The target was the SiaC family regulatory phosphoprotein domain-containing protein.

Target sequence: MLDIPATKTSPRIFFSEESKKLKISGESYPENTFAFFEPVFTWLNTELPNYDQVTIEVNIRYMNSSSTKCLLDIMDMLAEAAEKGSNISAIWYYDPENERSHEIALEFGEDVSIPFIIKPEDQSGQS

Starting minibinder sequence: GIREELEDYLSLVKFYRENKPDGYSEKKFKRFVRLAYRLARRYSGDPDLKDVIEELEKIYKEVFN

Backbone model:
């Protein structure tokens, strides 16, 4: 079971058994980034192989450089699971009023081998 | 602020390029460098950030050329 509560400086991260979604939401600039993400890497190493379908769902308003690196590592582990036959996909939300968040989504989706859908948050499509 | 964020990116880029720690991937490193570079370019008109932006641009050119 993976359920990490959000704080002011770190995102909520949880895996939903009902929807098979790994959800990451909030903002990420924790003081010790690797310590914060360590349980996620452990879950990916030990529990991810037990699932034949996982969708990662990302809705992060801001992340510092070390969190960006950790999330790249997470995506790499998910892509490896897909290469081994797991049904892996991603949904990445961005803030339409924040060009930086859209650019990050585009970069994370560049050259990935899994289905990667980029959506505006609050999507009614008009602000 | 943004200077501190750019300096953090620069430090991580230098660390990973120099040390290539376990789990290092050239593809992942290049994606990280591009993210840092694109952030830097958003502030290219700010003279107080010129030095850190130029360092990130130099690394970007070395990695992608």
């Amino acid at each position: 079971m993976l359920d990490i509560p959000a704080t002011k400086t770190s995102p909520r991260i949880f895996f939903s058994e009902e929807s098979k979604k790994l959800k990451i939401s909030g903002e990420s600039y924790p003081e010790n980034t690797f310590a914060f993400f360590e349980p996620v890497f452990t879950w990916l190493n030990t529990e991810l192989p037990n699932y034949d379908q996982v969708t990662i769902e990302v809705n992060i308003r801001y992340m510092n450089s070390s969190s960006t690196k950790c999330l790249l590592d997470i995506m790499d582990m998910l892509a490896e699971a897909a290469e081994k036959g797991s049904n892996i996909s991603a949904i990445w939300y961005y803030d339409p009023e924040n060009e930086r968040s859209h650019e990050i989504a585009l970069e994370f989706g560049e050259d990935v081998s899994i289905p990667f859908i980029i959506k505006p948050e609050d999507q009614s499509g008009q602000s | 602020g943004i200077r501190e964020e750019l300096e953090d990116y620069l430090s991580l880029v230098k660390f990973y390029r120099e040390n290539k720690p376990d789990g290092y991937s050239e593809k992942k490193f290049k994606r990280f460098v591009r993210l840092a570079y694109r952030l830097a370019r958003r502030y290219s008109g700010d003279p107080d950030l010129k030095d850190v932006i130029e360092e990130l641009e130099k690394i970007y050119k070395e990695v992608f050329n």

All structures and binding effects described here were computed, and would need experiments to confirm them.

## Step 1: E5K/R31Q/L39H

Predicted affinity for the binder variant E5K/R31Q/L39H was sharply down. In the starting binder, E5 lay against target Y62, R31 hydrogen-bonded to the backbone of target F108, and L39 rested on target R100. The variant could not be placed reliably on the target, so the loss could not be traced to any one contact. The starting sequence remained the working design.

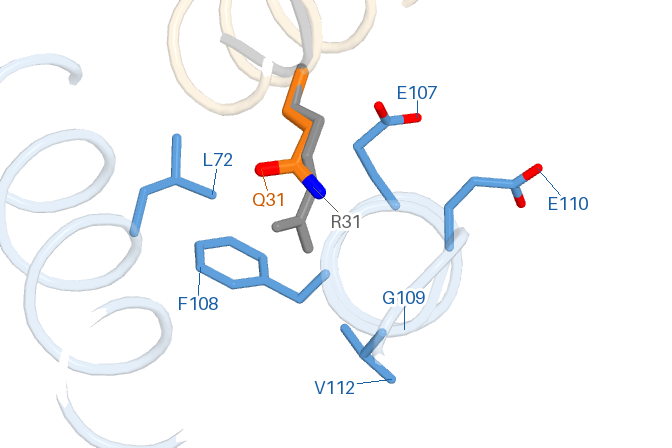
R31Q near target L72, E107 and F108, with the variant overlaid on the earlier pose, the old side chain in gray, the new one in orange and target residues in blue. Only one of the repeated predictions is pictured each time, with dashes for its possible hydrogen bonds; the text counts only contacts that most of the models share.

## Step 2: F32Y/R42K

In terms of predicted binding, F32Y/R42K was a large setback. Binder F32 had nestled among target S65, T68, K69 and L72, while binder R42 touched target R100 and formed a salt bridge with target E103. No dependable binding pose emerged. An added hydroxyl may have been hard to bury, or lysine may have replaced arginine poorly. Both changes were dropped.

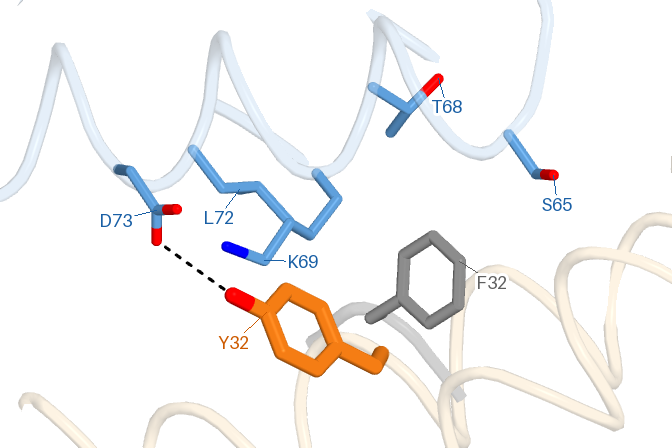
F32Y among target S65, T68, K69, L72 and D73.

## Step 3: K27R/L35F

According to the prediction, K27R/L35F bound far better than the working design, which it replaced. Binder K27 had only grazed target D111, whereas R27 formed salt bridges with target D76 and E80. At binder position 35, leucine had touched target L72 and E107; phenylalanine also reached T68, I104 and F108, covering more of a largely nonpolar patch.

Elsewhere, binder I2 and E5 met target R100 and binder D8 gained a backbone hydrogen bond to target S65. Binder K28 lost its salt bridges but also its unfavorable closeness to target K69. Either change, or the combination, could have produced the gain.

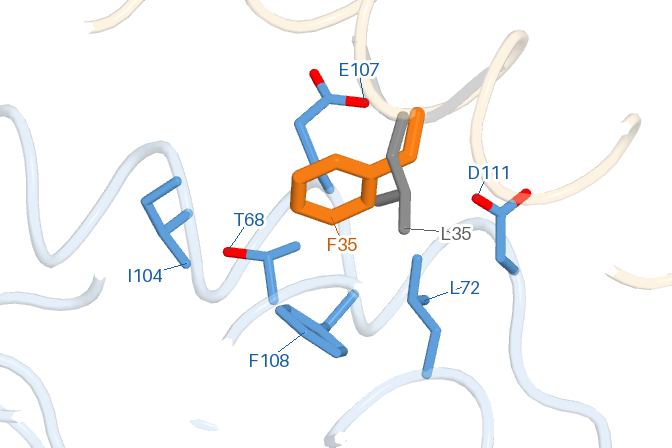
L35F beside target T68, L72, I104, E107 and F108, with the old binder overlaid on the new pose.

## Step 4: R27P/R38E

Once R27P/R38E was introduced, the computed verdict was impaired binding, and the pair was discarded. Proline removed the salt bridges to target D76 and E80. Binder R38 had leaned on target E107, which glutamate hardly reached. Both changes took positive charge away from an acidic surface, a plausible reason for the decline.

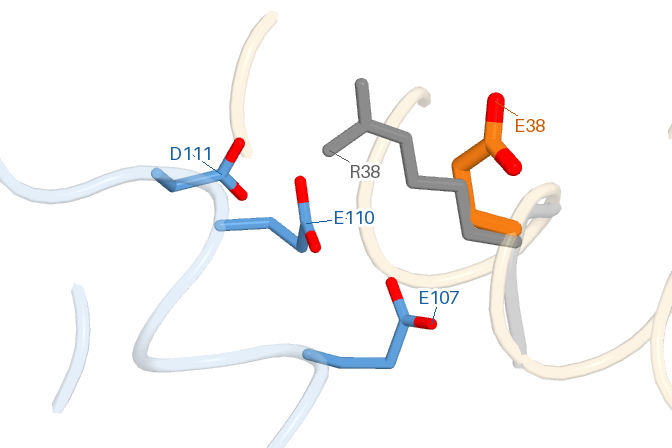
R38E near target E107, E110 and D111.

## Step 5: F35Y/R38A

Bearing F35Y/R38A, the binder was predicted to bind much less strongly. Tyrosine kept most of the ring's contacts but lost target I104, and alanine all but let go of target E107. Binder I2 and E5 also left target R100. Placing a hydroxyl in a nonpolar patch may have been costly, although its effect was not separated from the loss of arginine. Neither change was kept.

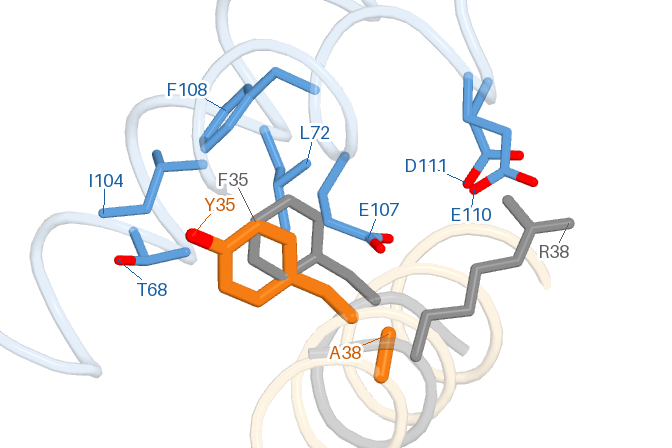
F35Y/R38A with target T68, L72, I104, E107 and F108.

## Step 6: I2E/R27A/F32R

For I2E/R27A/F32R, the affinity estimate pointed steeply down, and the working design stood. Binder position 2 lost target R100, and position 27 lost target D76 and E80. The new R32 still touched target L72 and paired with D73, but gave up the ring's contacts with target S65 and K69. The binder shifted as a whole, and its D8 lost hydrogen bonding to target S65. A new salt bridge apparently could not make up for so much disruption.

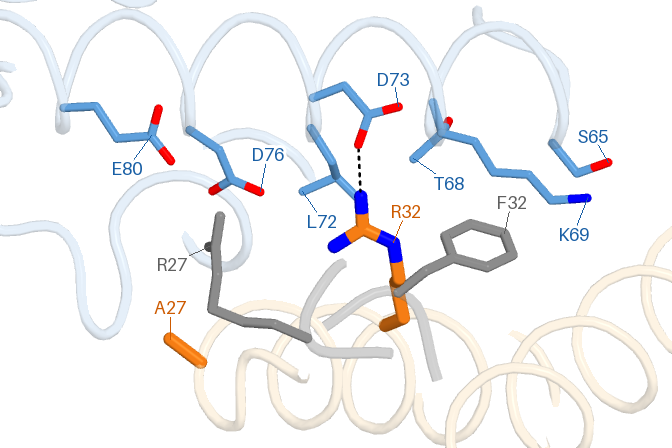
F32R and R27A near target K69, L72, D73, D76 and E80.

## Step 7: L12V/F35V/R42P

For modelled binding, L12V/F35V/R42P was a long way backward. Binder L12 had covered target S65 and S66, F35 had occupied the patch around target L72, and R42 had engaged target E103 and E107. The variant had no trustworthy pose and was set aside. Valine has less reach than either residue it replaced, and proline tends to disrupt helices, so several causes were possible.

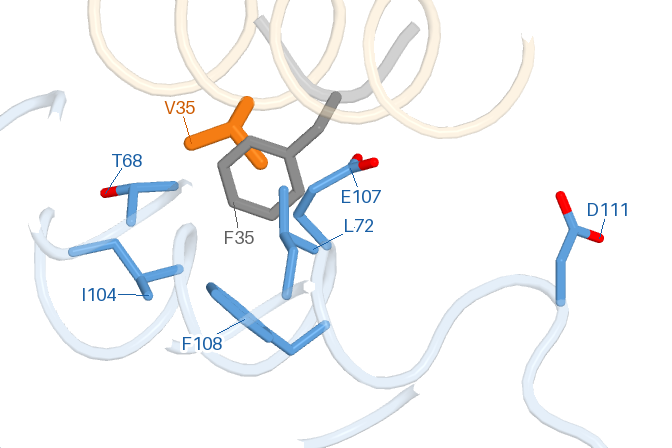
F35V facing target T68, L72, I104, E107 and F108.

## Step 8: V13A/Y16L/K28R

The prediction had V13A/Y16L/K28R binding better than the working design, and all three changes were carried forward. Binder K28 had only skimmed target K69, D73 and D76. Arginine settled against target D73 and D76 and formed salt bridges with D76 and E80, suggesting that its longer reach and broad charged tip suited this acidic stretch.

Binder L16 kept the tyrosine's contact with target K69 but not with target F34, and binder position 13 had no lasting contact before or after. K28R offered the clearest explanation, although it was not tested alone.

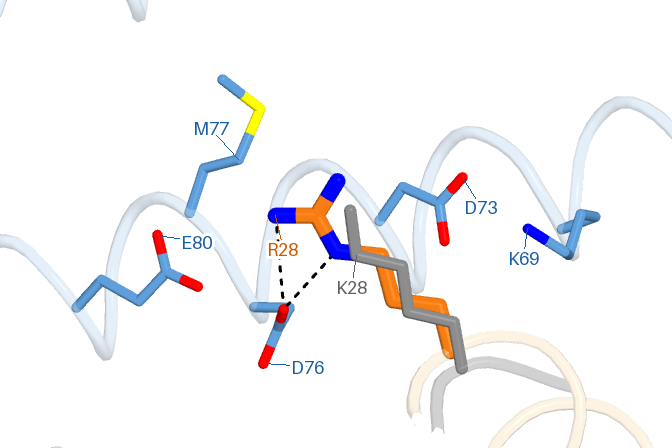
K28R beside target K69, D73, D76, M77 and E80.

## Step 9: R31E/R34L

With R31E/R34L in place, the predicted verdict was weaker binding. Binder R31 had paired with target D76 and hydrogen-bonded to the backbone of target D111; glutamate instead put a negative charge near D76. Leucine at binder position 34 gave up a salt bridge to target D111. Repulsion and lost attraction could both have contributed, and the variant was dropped.

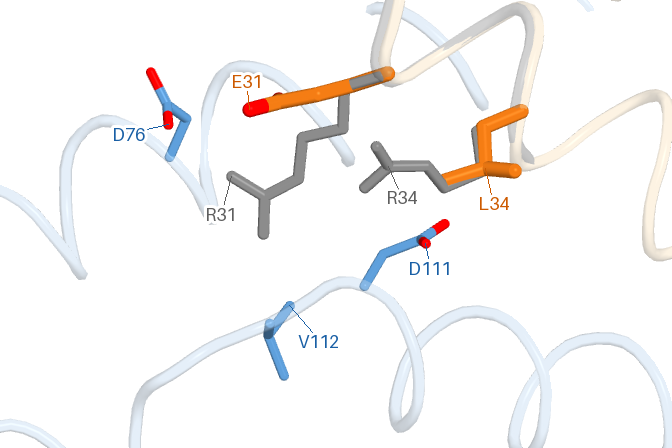
R31E/R34L near target D76, D111 and V112.

## Step 10: I2Y/Y9Q/R28W

Carrying I2Y/Y9Q/R28W, the binder was expected to hold the target far more weakly, so it went no further. Binder Y2 still touched target R100, but Q9 lost the tyrosine's packing and hydrogen bond with target T68. Binder W28 lay across target D73, D76 and M77 and hydrogen-bonded to D76, yet a neutral ring could not replace the salt bridges. Binder F35 also lost target I104. Any of these losses could have mattered.

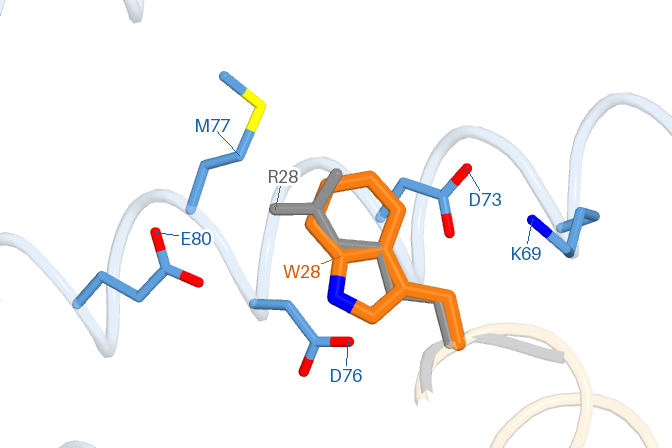
R28W beside target D73, D76, M77 and E80.

## Step 11: A13V/F35L

Predicted affinity for A13V/F35L was flat, leaving the working design as it was. Both changes restored starting residues. Binder position 13 still made no steady contact, while L35 kept target L72 and F108 but lost T68, I104 and E107. Binder F32 picked up target T68, and binder R38 met target E107 and E110, perhaps compensating. In this setting leucine served about as well, a caution against crediting step 3 to phenylalanine alone.

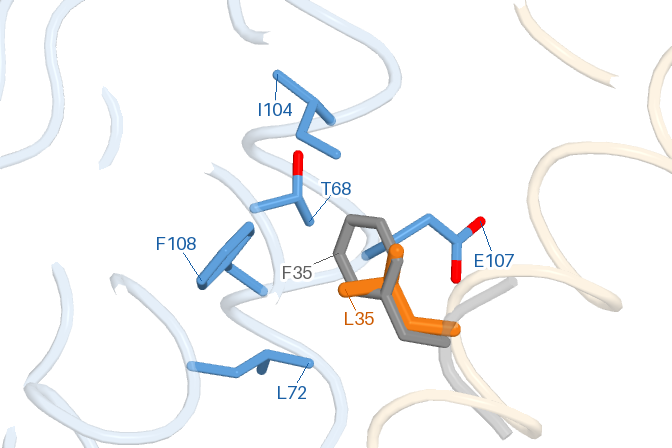
F35L among target T68, L72, I104, E107 and F108.

## Step 12: R27K/R31K

In terms of computed binding, R27K/R31K was neither a gain nor a loss, and the arginines stayed. Binder K27 preserved the salt bridges to target D76 and E80. Binder K31 still paired with target D76, losing only the hydrogen bond to the backbone of target D111. Here lysine seemed able to supply the same useful charge as arginine.

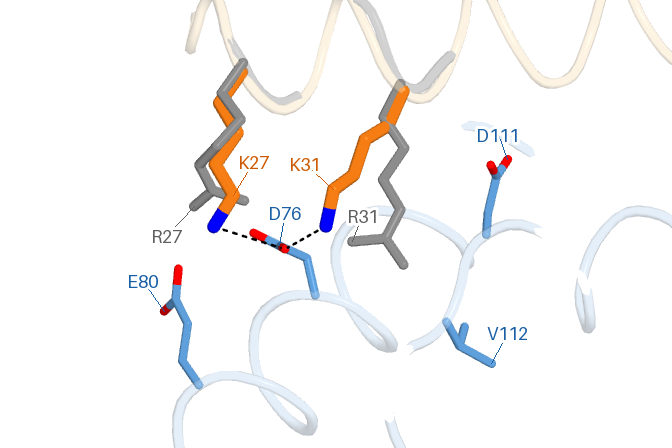
R27K/R31K near target D76, E80 and D111.

## Step 13: R31K/F64N

By the prediction, R31K/F64N bound much like the working design, and it was not adopted. Binder K31 again kept the salt bridge to target D76 without the backbone hydrogen bond to target D111, suggesting that bond was dispensable. Position 64, on the binder's third helix, made no sustained target contact with either side chain.

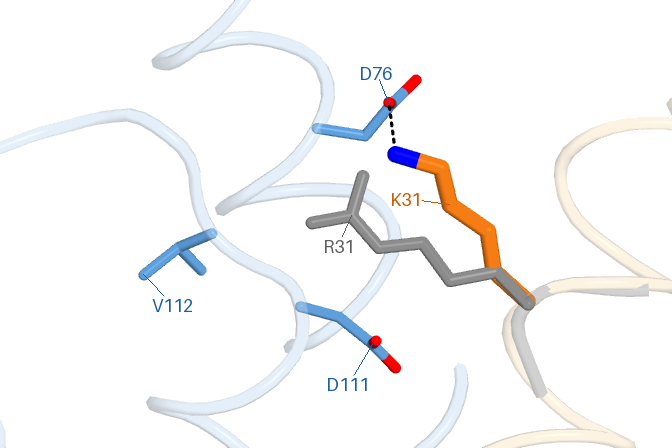
R31K beside target D76, D111 and V112.

## Step 14: R28P/R31K/R34E

When R28P/R31K/R34E was introduced, the modelled result was poorer binding. Proline removed binder R28's salt bridges to target D76 and E80, and binder E34 faced target D111 with a like charge where there had been a salt bridge. Because R31K had been tolerated in two other variants, its companions were the likelier causes. The working design was retained.

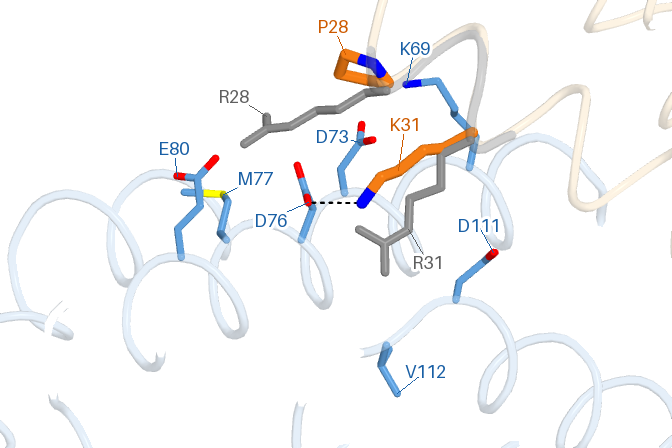
R28P and R31K with target D73, D76, E80 and D111.

## Step 15: I2T/E5F/F32H

With I2T/E5F/F32H, the binder was predicted to bind far less strongly, and the changes were discarded. Binder T2 hydrogen-bonded to target R100, which isoleucine had rested against. Binder F5 touched target R100 and I104 but lost glutamate's salt bridge to R100 and contact with target Y62. Binder H32 only brushed target K69 and L72, where phenylalanine had packed. The smaller, more polar ring may have fitted poorly, though the lost charge pair was another candidate.

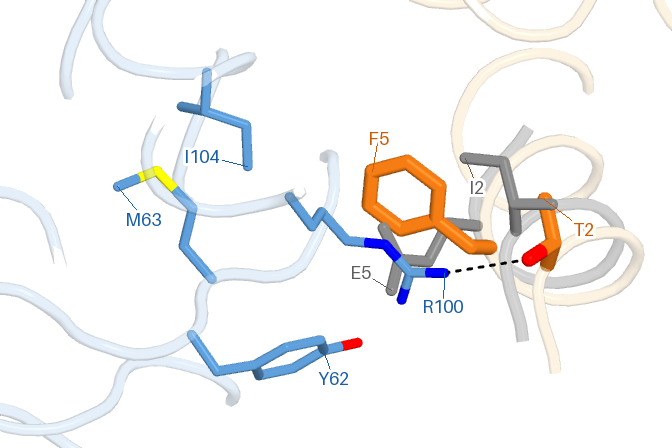
I2T and E5F near target Y62, R100 and I104.

## Step 16: L12K/R42W

The affinity estimate for L12K/R42W fell sharply, and neither change was kept. Binder L12 had rested on target S65 and S66, while R42 lay along target E103 and L106 and paired with E107. The variant's position on the target was too uncertain to interpret. Adding charge at a packing site and replacing a salt bridge with a bulky ring were both plausible liabilities.

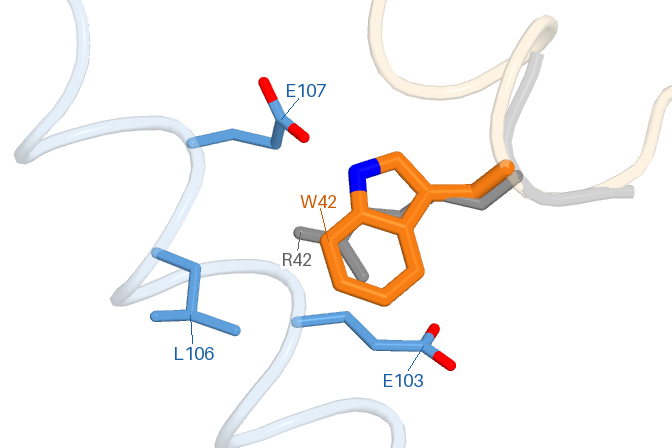
R42W near target E103, L106 and E107, with the variant overlaid on the earlier pose.

## Step 17: D8L/Y9N/R27Y

Judged by predicted binding, D8L/Y9N/R27Y was a major retreat from the working design, which stayed. Binder D8 had hydrogen-bonded with both the side chain and backbone of target S65, Y9 had packed against target S65 and T68 and hydrogen-bonded to the latter, and R27 had paired with target D76 and E80. No convincing pose was found, perhaps because two separate anchoring regions were disturbed together.

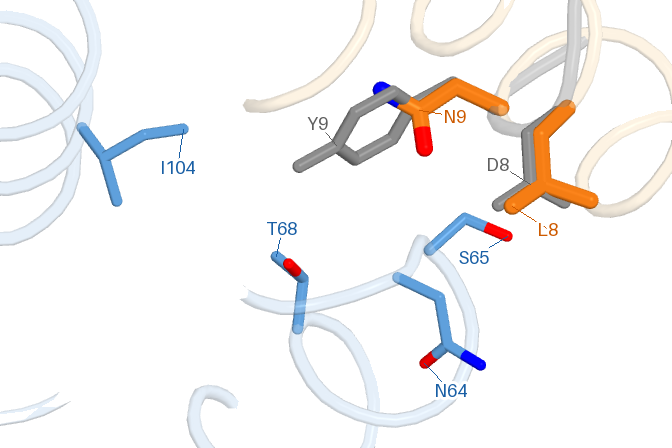
D8L and Y9N near target N64, S65 and T68, with the variant overlaid on the earlier pose.

## Step 18: R31A/R38Y

According to the prediction, R31A/R38Y bound about as well as the working design, and did not replace it. Alanine gave up binder R31's bonds to target D76 and D111. Tyrosine lost binder R38's salt bridge to target D111 and scarcely met target E107. The contacts did not explain this tolerance, although the binder's remaining arginines may have been enough for those acids.

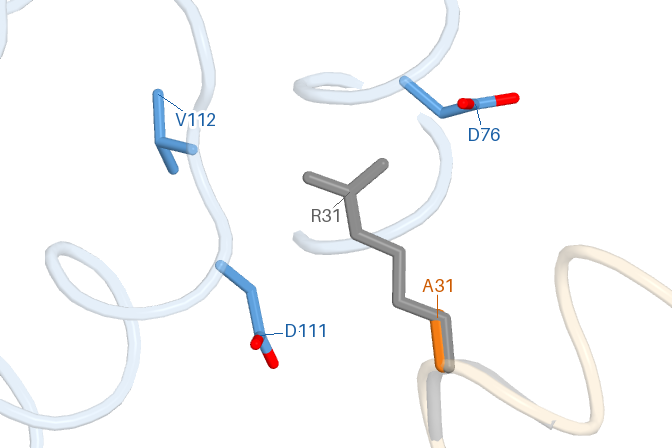
R31A near target D76, D111 and V112.

## Step 19: R31W/F35I/R42Q

After R31W/F35I/R42Q was introduced, the computed verdict was severely impaired binding, and the variant was rejected. Binder W31 traded polar bonds for packing against target L72 and D111. Binder I35 kept only target L72 and E107, and Q42 hydrogen-bonded to target E103 but lost the salt bridge to E107. Binder R27 and R28 both stopped pairing with target E80. Since leucine had been tolerated at binder position 35, smaller size alone was an unlikely explanation; isoleucine's branching or the other changes may have mattered.

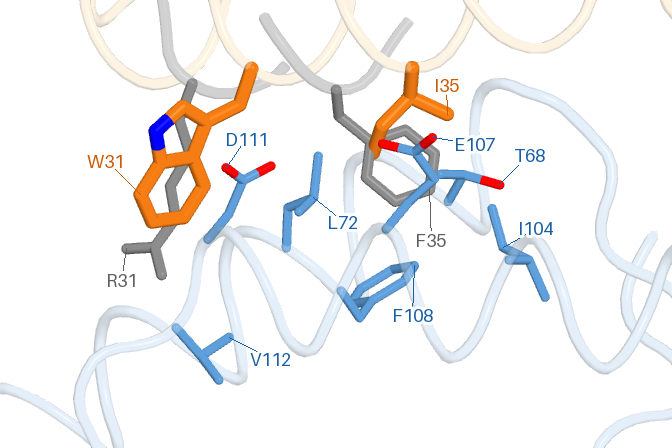
R31W and F35I with target L72, I104, E107, F108 and D111.

## The resulting design

The best design overall came from step 8 and carried V13A/Y16L/K27R/K28R/L35F. It was predicted to bind far better than the start, with a confidently modelled interface.

Final sequence: GIREELEDYLSLAKFLRENKPDGYSERRFKRFVRFAYRLARRYSGDPDLKDVIEELEKIYKEVFN

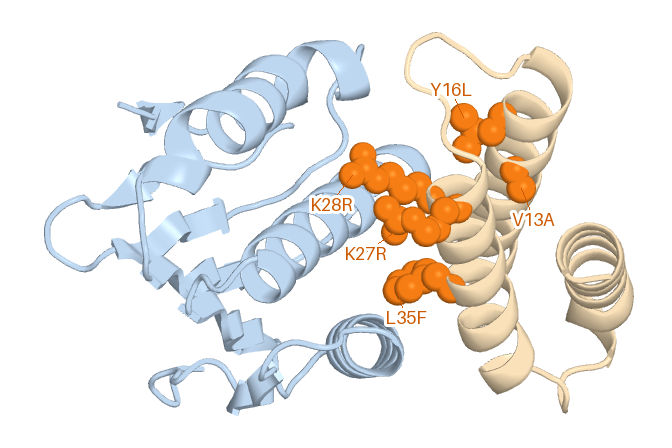
The final complex, with the target in pale blue, the binder in pale orange and side chains that differ from the start as orange spheres.

## What the target wanted

The predictions favored a nonpolar center, with binder F32 against target K69 and L72, and binder F35 across target T68, L72, I104, E107 and F108. Leucine was an acceptable alternative at position 35. Every other replacement at these two positions appeared in a far weaker predicted binder, though always alongside other changes.

Around that center, they favored positive side chains facing the target's acids: binder 27 and 28 toward target D76 and E80, binder 34 toward target D111, and binder 42 toward target E107. Lysine sufficed at binder 27 and 31, and positions 31 and 38 could tolerate losing their charge. On the binder's first helix, the favored design kept I2 and the acidic E5 at target R100, hydrogen-bonding D8 and Y9 at target S65 and T68, and nonpolar L12 over target S65 and S66.

With the caveat that changes came in groups, the predictions argued against polar groups in the center, acids at binder 31, 34 or 38, proline in the binder's second helix, and giving up the positive charges at binder 27 and 28.